Side-chain preferences of a nanobody modelled against an ABM domain-containing protein

A helical phenylalanine, followed directly by a proline, marks the binding site on this target, an ABM domain-containing protein from Planctomycetota. Beside the helix runs a strand whose backbone is open to hydrogen bonding. The binder is a nanobody (VHH). All structures and all changes in binding described here come from computation, with none measured.

Target sequence: MSVLSVFHIEVHPEQEKAFVADVLATFPIAQKQKGLKGAKAYVPVGEKYKYLLITEWESEKDIKNWMENPDHKKVIAKAGKYVKDHCIKRYSPK

Starting nanobody: QVQLVESGGGLVQAGGSLRLSCTASGYIDSIIRMAWYRQAPGKERELVAAISSDGSTDYADSVKGRFTISRDNTKNTVSLQMDSLKPEDTAVYYCNALAVLGSRILLEMFWGQGTQVTVSS

Computed backbone of the complex, before any changes:
């Protein structure tokens, strides 16, 4: 069953360039991961320093494997410096 | 509006060669990575080869030494040279691109419609 991961992030203004660089480096790594169906990164209308990251996966197991990927974990370990606030939700079709 | 257009598929005998091409059109700020995937009947879609903007490449083990991915940066075109083809290479081949867009979309992944490759024994 396909799964959509929706990740809302607010970043510190002084860290925005570093955050964007990490997003651009992380998505090609995700592209190699088994089960990735789609990926998008957006910014909210009329708001600054906030990002919406959307990935679609073949299964929840594929997301779990992605979260355990060592290269992805390295990026996550740096995220504490960038992120002021965040929210992540997972969705599946009914 | 970004569009990926594949060409070069067809029917070939085992041991033969084909060259696939894929061109990305529409507004793109830059392309981070282009790839070829394939899907045979009854099987999951699998990565065949990919090339990143820095020129680095990845290949599935089953095609190493037989397939070569290359990119023409001036035309946003990726090619897959497929040599020593086997019946097991028969599949629909899909172009895939991860691109940075200059509008409200910072980054998006795109798929082509696919091109059939059939290798007869």
């Amino acid at each position: 069953m396909s799964v959509l991961s929706v990740f809302h992030i607010e970043v510190h203004p002084e860290q925005e360039k570093a955050f964007v660089a990490d997003v651009l480096a992380t998505f090609p790594i995700a592209q190699k991961q088994k089960g990735l169906k789609g990926a998008k990164a957006y910014v909210p209308v009329g708001e600054k320093y906030k990002y919406l990251l959307i990935t679609e996966w073949e299964s929840e197991k594929d997301i779990k494997n992605w979260m355990e990927n060592p290269d992805h974990k390295k990026v996550i370990a740096k995220a504490g410096k960038y992120v002021k606030d965040h929210c992540i939700k997972r969705y599946s079709p009914k | 509006q970004v569009q990926l257009v594949e060409s070069g598929g067809g029917l070939v005998q085992a041991g033969g060669s084909l060259r696939l091409s894929c061109t990305a059109s529409g507004y793109i700020d830059s392309i981070i990575r282009m790839a070829w995937y394939r899907q045979a009947p009854g099987k999951e879609r699998e990565l065949v080869a990919a090339i990143s903007s820095d020129g680095s490449t990845d290949y599935a083990d089953s095609v190493k030494g037989r397939f070569t991915i290359s990119r023409d940066n001036t035309k946003n075109t990726v090619s897959l040279q497929m040599d020593s083809l086997k019946p097991e290479d028969t599949a629909v081949y899909y172009c895939n691109a991860l691109a940075v867009l200059g509008s409200r979309i910072l980054l998006e992944m795109f798929w082509g419609q696919g091109t059939q490759v059939t290798v007869s024994s």

Residues are numbered sequentially along each chain, without an antibody numbering scheme. At the start, the binder's CDR3 pairs with the target strand through backbone hydrogen bonds to Ala39 and Ala41, while CDR1, CDR2 and framework residues meet the target between Pro28 and Lys37. Each round mutates the template, the best nanobody so far, and is compared with it.

Round 1 combines p.Leu98Tyr and p.Ile105Phe in CDR3. Leu98 rests against target Phe27 and Pro28, and Ile105 against target Tyr42. The pair is predicted to destabilize the complex severely and is dropped. No reliable binding arrangement emerges. Either aromatic ring might be too bulky, but this round cannot separate them.

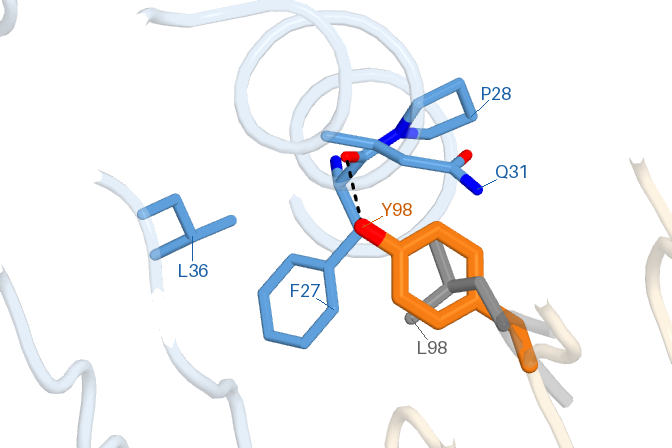
The p.Leu98Tyr site with target Phe27, Pro28, Gln31 and Leu36; in all close-ups the old side chain is gray, the new one orange and target residues blue. Throughout, dashed lines are the polar contacts of just the one model drawn; a bond that most other predictions lack is treated as absent in the text.

Round 2 makes p.Arg33Thr in CDR1. The arginine touches target Pro28, Gln31 and Lys32 and hydrogen-bonds to Gln31, with its positive charge close to that of Lys32. The mutant is predicted to bind better and becomes the template. Threonine keeps only a contact with Gln31, so relief of charge repulsion probably outweighs the lost interactions. Elsewhere, binder Leu106 reaches target Val23, and binder Arg104 loses a hydrogen bond to the target's Val43 backbone.

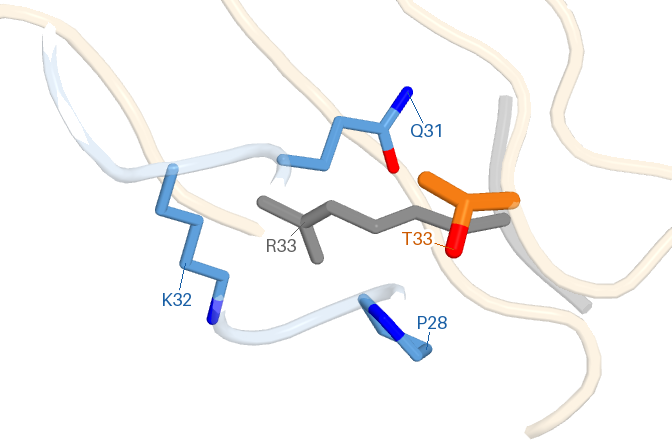
The p.Arg33Thr site with target Pro28, Gln31 and Lys32.

Round 3 introduces p.Leu106Gly. This CDR3 leucine contacts target Val23, Leu24 and Ala41 and shares a backbone hydrogen bond with Ala41. The mutant scores below the template and is set aside. Glycine only grazes Ala41, and the hydrogen bond disappears. The leucine likely both covers a hydrophobic patch and steadies the strand pairing.

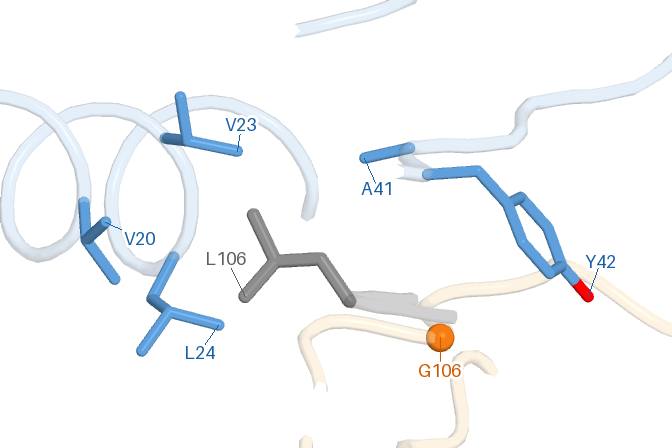
The p.Leu106Gly site with target Val20, Val23, Leu24, Ala41 and Tyr42.

Round 4 tests p.Ile32Leu in CDR1, where isoleucine makes only marginal contact with target Leu24 and Pro28. The mutation is predicted to stabilize the complex and is kept. Leucine settles against both residues, and binder Met109 gains contact with target Lys37. The two side chains are isomers, so shape is the likely cause: branching farther from the backbone seems to suit this nonpolar face of the helix.

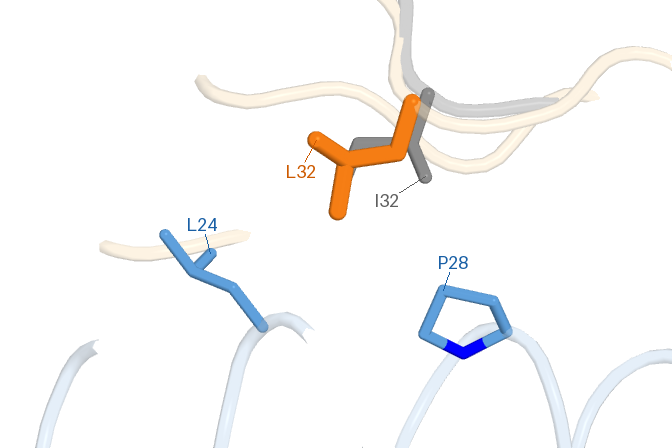
The p.Ile32Leu site with target Leu24 and Pro28.

Round 5 pairs p.Ser52Asp in CDR2 with p.Ala97Val in CDR3. Ser52 has no lasting contact with the target, and Ala97 just brushes target Gln31. The double mutant scores above the template and replaces it. Asp52 forms a salt bridge with target Lys32, while Val97 remains at the fringe of Gln31. The charge pair is the more evident explanation, although neither mutation is tested alone.

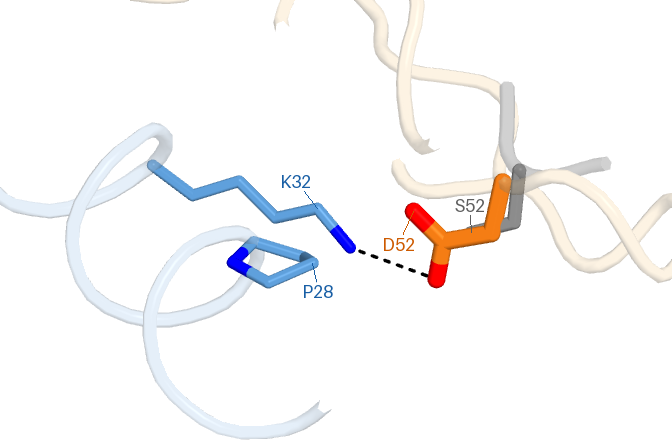
The p.Ser52Asp site with target Pro28 and Lys32.

Round 6 applies p.Leu98Tyr by itself to the leucine lying on target Phe27 and Pro28. Predicted binding is far worse, and leucine stays. Again the model finds no dependable docking. Tyrosine probably overfills the space against the helix, which could be enough to account for round 1 and leaves the effect of p.Ile105Phe unknown.

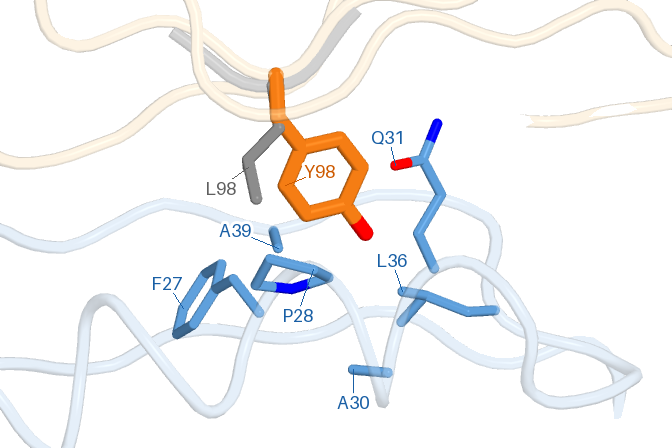
The p.Leu98Tyr site with target Phe27, Pro28, Ala30, Gln31, Leu36 and Ala39.

Round 7 makes p.Ser103Asp at a CDR3 position that skims target Val43. The mutant scores level with the template and is not adopted. Aspartate is just as peripheral, and its charge apparently finds nothing to attract or repel.

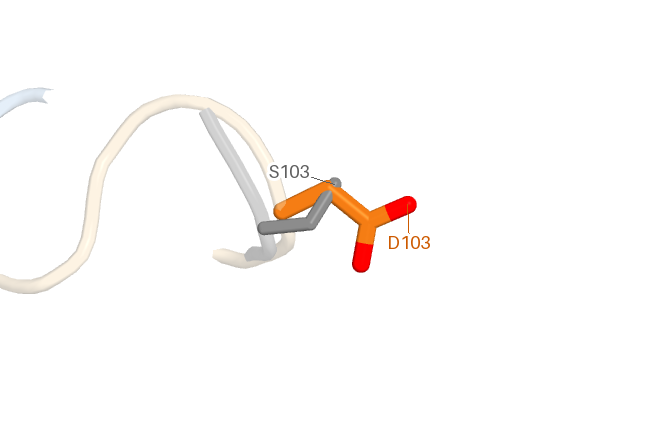
The p.Ser103Asp site, with no target residue near enough to be drawn.

Round 8 joins p.Arg104Gly and p.Leu107Ala in CDR3. Arg104 has a backbone hydrogen bond with target Val43. Leu107 has one with target Ala41 and also contacts Phe27, Lys40 and Ala41. The variant is predicted to bind much worse and is discarded. Gly104 loses its hydrogen bond, while Ala107 keeps its own but packs against Phe27 alone. A looser backbone and reduced hydrophobic burial may both contribute.

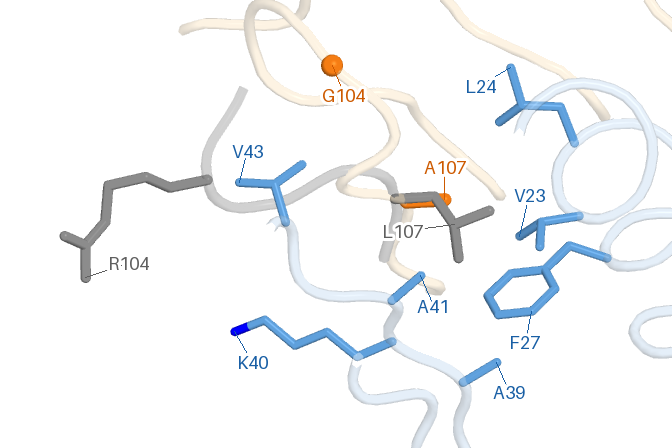
The p.Arg104Gly and p.Leu107Ala sites with target Val23, Leu24, Phe27, Ala39, Lys40, Ala41 and Val43.

Round 9 combines p.Asp58Leu in CDR2 with p.Leu98Val. Asp58 forms a salt bridge with target Lys32, and Leu98 spans target Phe27 and Pro28. Together the mutations score far below the template, which stands. Leu58 touches Lys32 without pairing its charge, and the shorter Val98 reaches only Phe27. Binder Leu32 also loses Pro28, and binder Leu47 and Ala50 lose Lys32. The grip on the helix seems to loosen broadly, with neither mutation singled out.

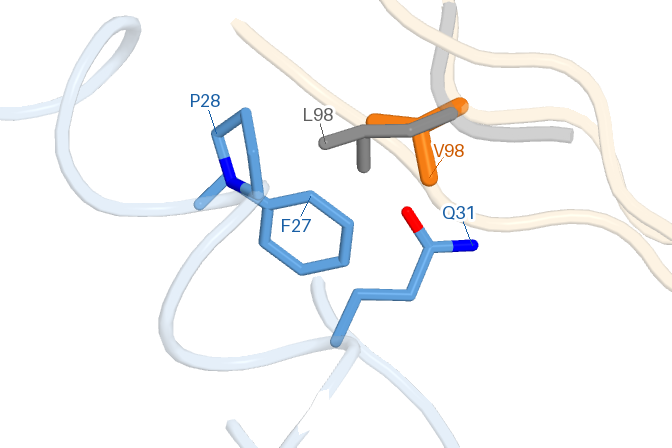
The p.Leu98Val site with target Phe27, Pro28 and Gln31.

Round 10 trims the isoleucine that lies on target Tyr42 with p.Ile105Val. Predicted binding is essentially unchanged, and the template keeps isoleucine. Valine leaves Tyr42 and has only a glancing contact with target Ala41, suggesting that the Tyr42 contact contributes little.

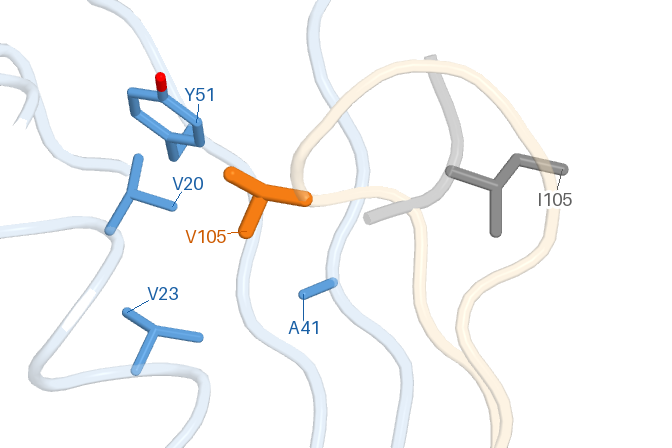
The p.Ile105Val site, with the old binder laid onto the new pose, and target Val20, Val23, Ala41 and Tyr51.

Round 11 places p.Leu98Asp at the contact with target Phe27 and Pro28. It is predicted to destabilize the complex greatly and is not retained. Aspartate abandons both rings for target Gln31, while binder Leu107 loses packing on Ala41 and binder Met109 on Gln31. A carboxylate is presumably a poor match for this nonpolar surface. Taken with the tyrosine result, this suggests that both size and hydrophobicity matter here.

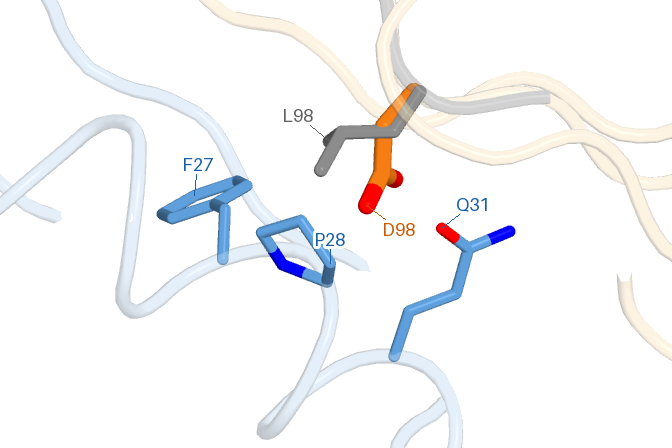
The p.Leu98Asp site with target Phe27, Pro28 and Gln31.

Round 12 brings together p.Leu106Phe and p.Leu107Glu. In this template Leu106 contacts target Val20, Leu24, Ala41 and Tyr51, Leu107 contacts target Phe27, Lys40 and Ala41, and both pair with the Ala41 backbone. The variant scores far lower and is dropped. It yields no trustworthy model of the complex. Crowding by phenylalanine, burial of glutamate, or both could be responsible.

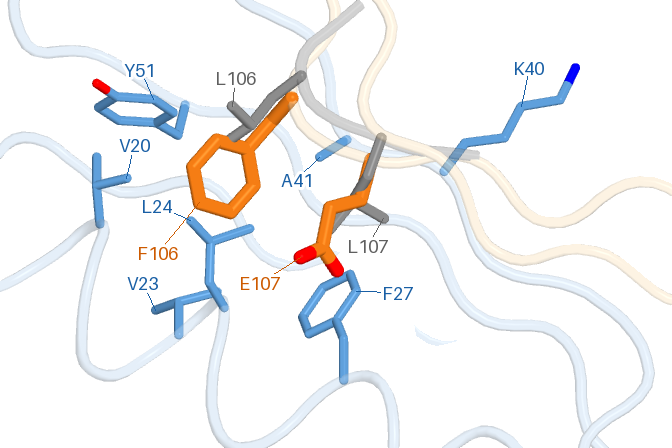
The p.Leu106Phe and p.Leu107Glu sites with target Val20, Val23, Leu24, Phe27, Lys40, Ala41 and Tyr51.

Round 13 enlarges the CDR1 residue on target Leu24 and Pro28 with p.Leu32Phe. The mutant is predicted to bind far worse, so leucine remains. Phenylalanine touches the same two residues, but binder Leu107 shifts its packing from target Ala41 to Leu24, and binder Met109 leaves target Gln31. The ring may push CDR3 out of place, though these small shifts do not fully explain so large a loss.

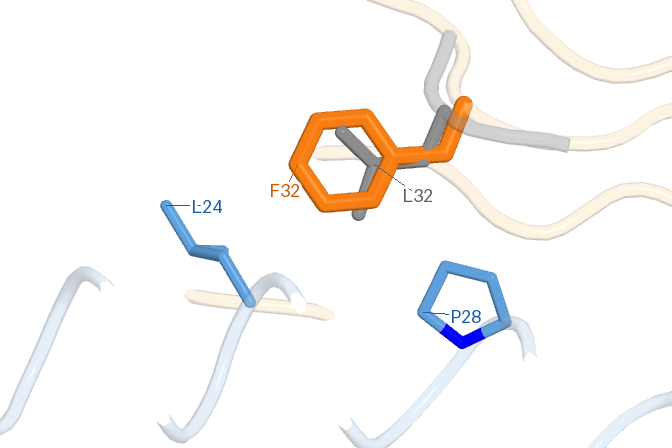
The p.Leu32Phe site with target Leu24 and Pro28.

Round 14 makes p.Ala50Ile in CDR2, where alanine touches target Lys32. The score is about the same, and the mutation is not carried forward. Isoleucine contacts both Gln31 and Lys32, and some packing is added elsewhere. However, binder Tyr37 loses its hydrogen bond to the Gln31 backbone and binder Asp58 its salt bridge to Lys32. The gains and losses appear to cancel.

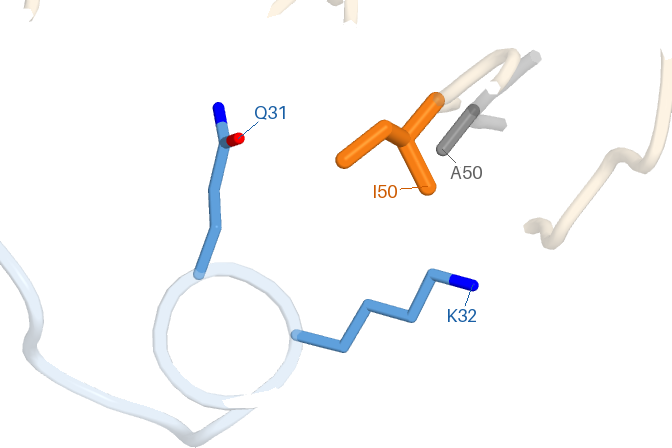
The p.Ala50Ile site with target Gln31 and Lys32.

Round 15 applies p.Asp52Trp to an aspartate paired with target Lys32. The mutation is predicted to destabilize the complex, and aspartate is retained. Tryptophan lies against the lysine, but the salt bridges from both positions 52 and 58 vanish, as do the contacts of binder Leu47 and Ala50 with it. The bulky ring probably disturbs the whole cradle around Lys32.

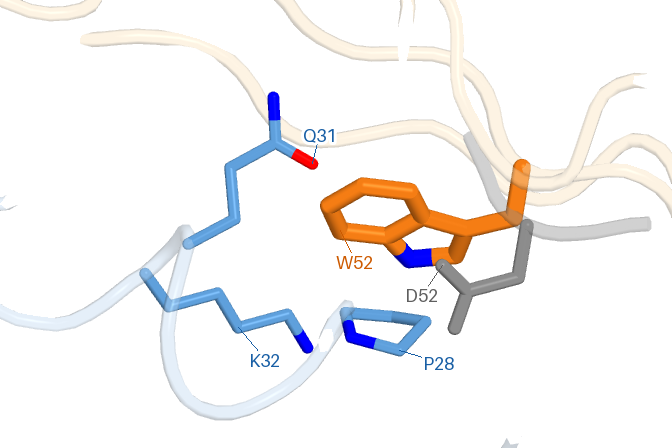
The p.Asp52Trp site with target Pro28, Gln31 and Lys32.

Round 16 tests p.Leu107Lys at the leucine contacting target Phe27, Lys40 and Ala41. The mutant scores far below the template and is set aside. Lysine keeps the backbone hydrogen bond and touches target Leu24, Phe27 and Ala41, while binder Leu32 loses Pro28. New contacts from binder Arg104 and Leu106 around target Val43 do not compensate. The likely cost is a charge placed among hydrophobic side chains.

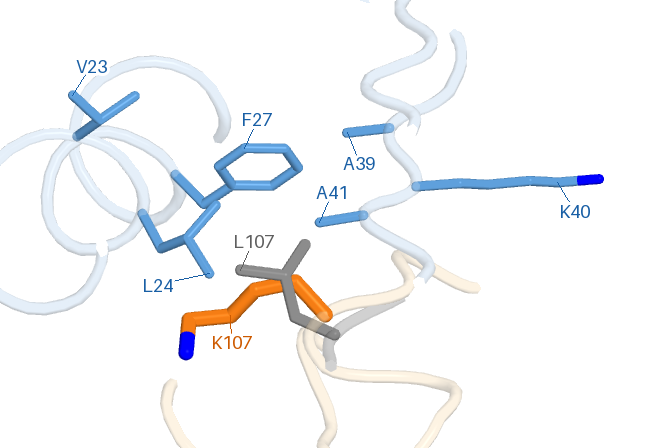
The p.Leu107Lys site with target Val23, Leu24, Phe27, Ala39, Lys40 and Ala41.

The best design overall is the template from round 5, carrying p.Ile32Leu, p.Arg33Thr, p.Ser52Asp and p.Ala97Val. It is predicted to bind far better than the starting nanobody, with a confidently modelled interface.

Final nanobody: QVQLVESGGGLVQAGGSLRLSCTASGYIDSILTMAWYRQAPGKERELVAAIDSDGSTDYADSVKGRFTISRDNTKNTVSLQMDSLKPEDTAVYYCNVLAVLGSRILLEMFWGQGTQVTVSS

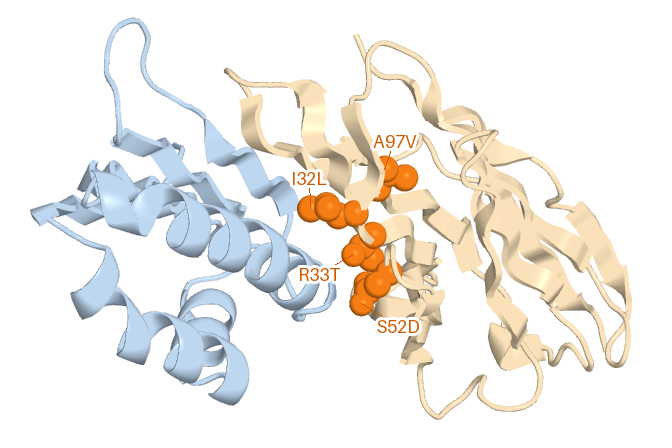
The whole final complex, with the target pale blue, the binder pale orange and side chains that differ from the start as orange spheres.

For this target, the predictions favor leucine at binder positions 32, 98, 106 and 107, covering the hydrophobic surface around target Leu24, Phe27, Pro28 and Ala41. They disfavor aromatic rings at 32 and 98, truncation at 106, and charges such as aspartate at 98 or lysine at 107. The favored design also preserves backbone pairing between CDR3 and target Ala39, Ala41 and Val43.

Around target Lys32, the predictions favor acidic partners, most clearly aspartate at binder position 52, with Asp58 alongside, and a small neutral residue at 33. Arginine at 33 and tryptophan at 52 are best avoided. Binder positions 50, 103 and 105 tolerate the single mutations tried, with no predicted gain.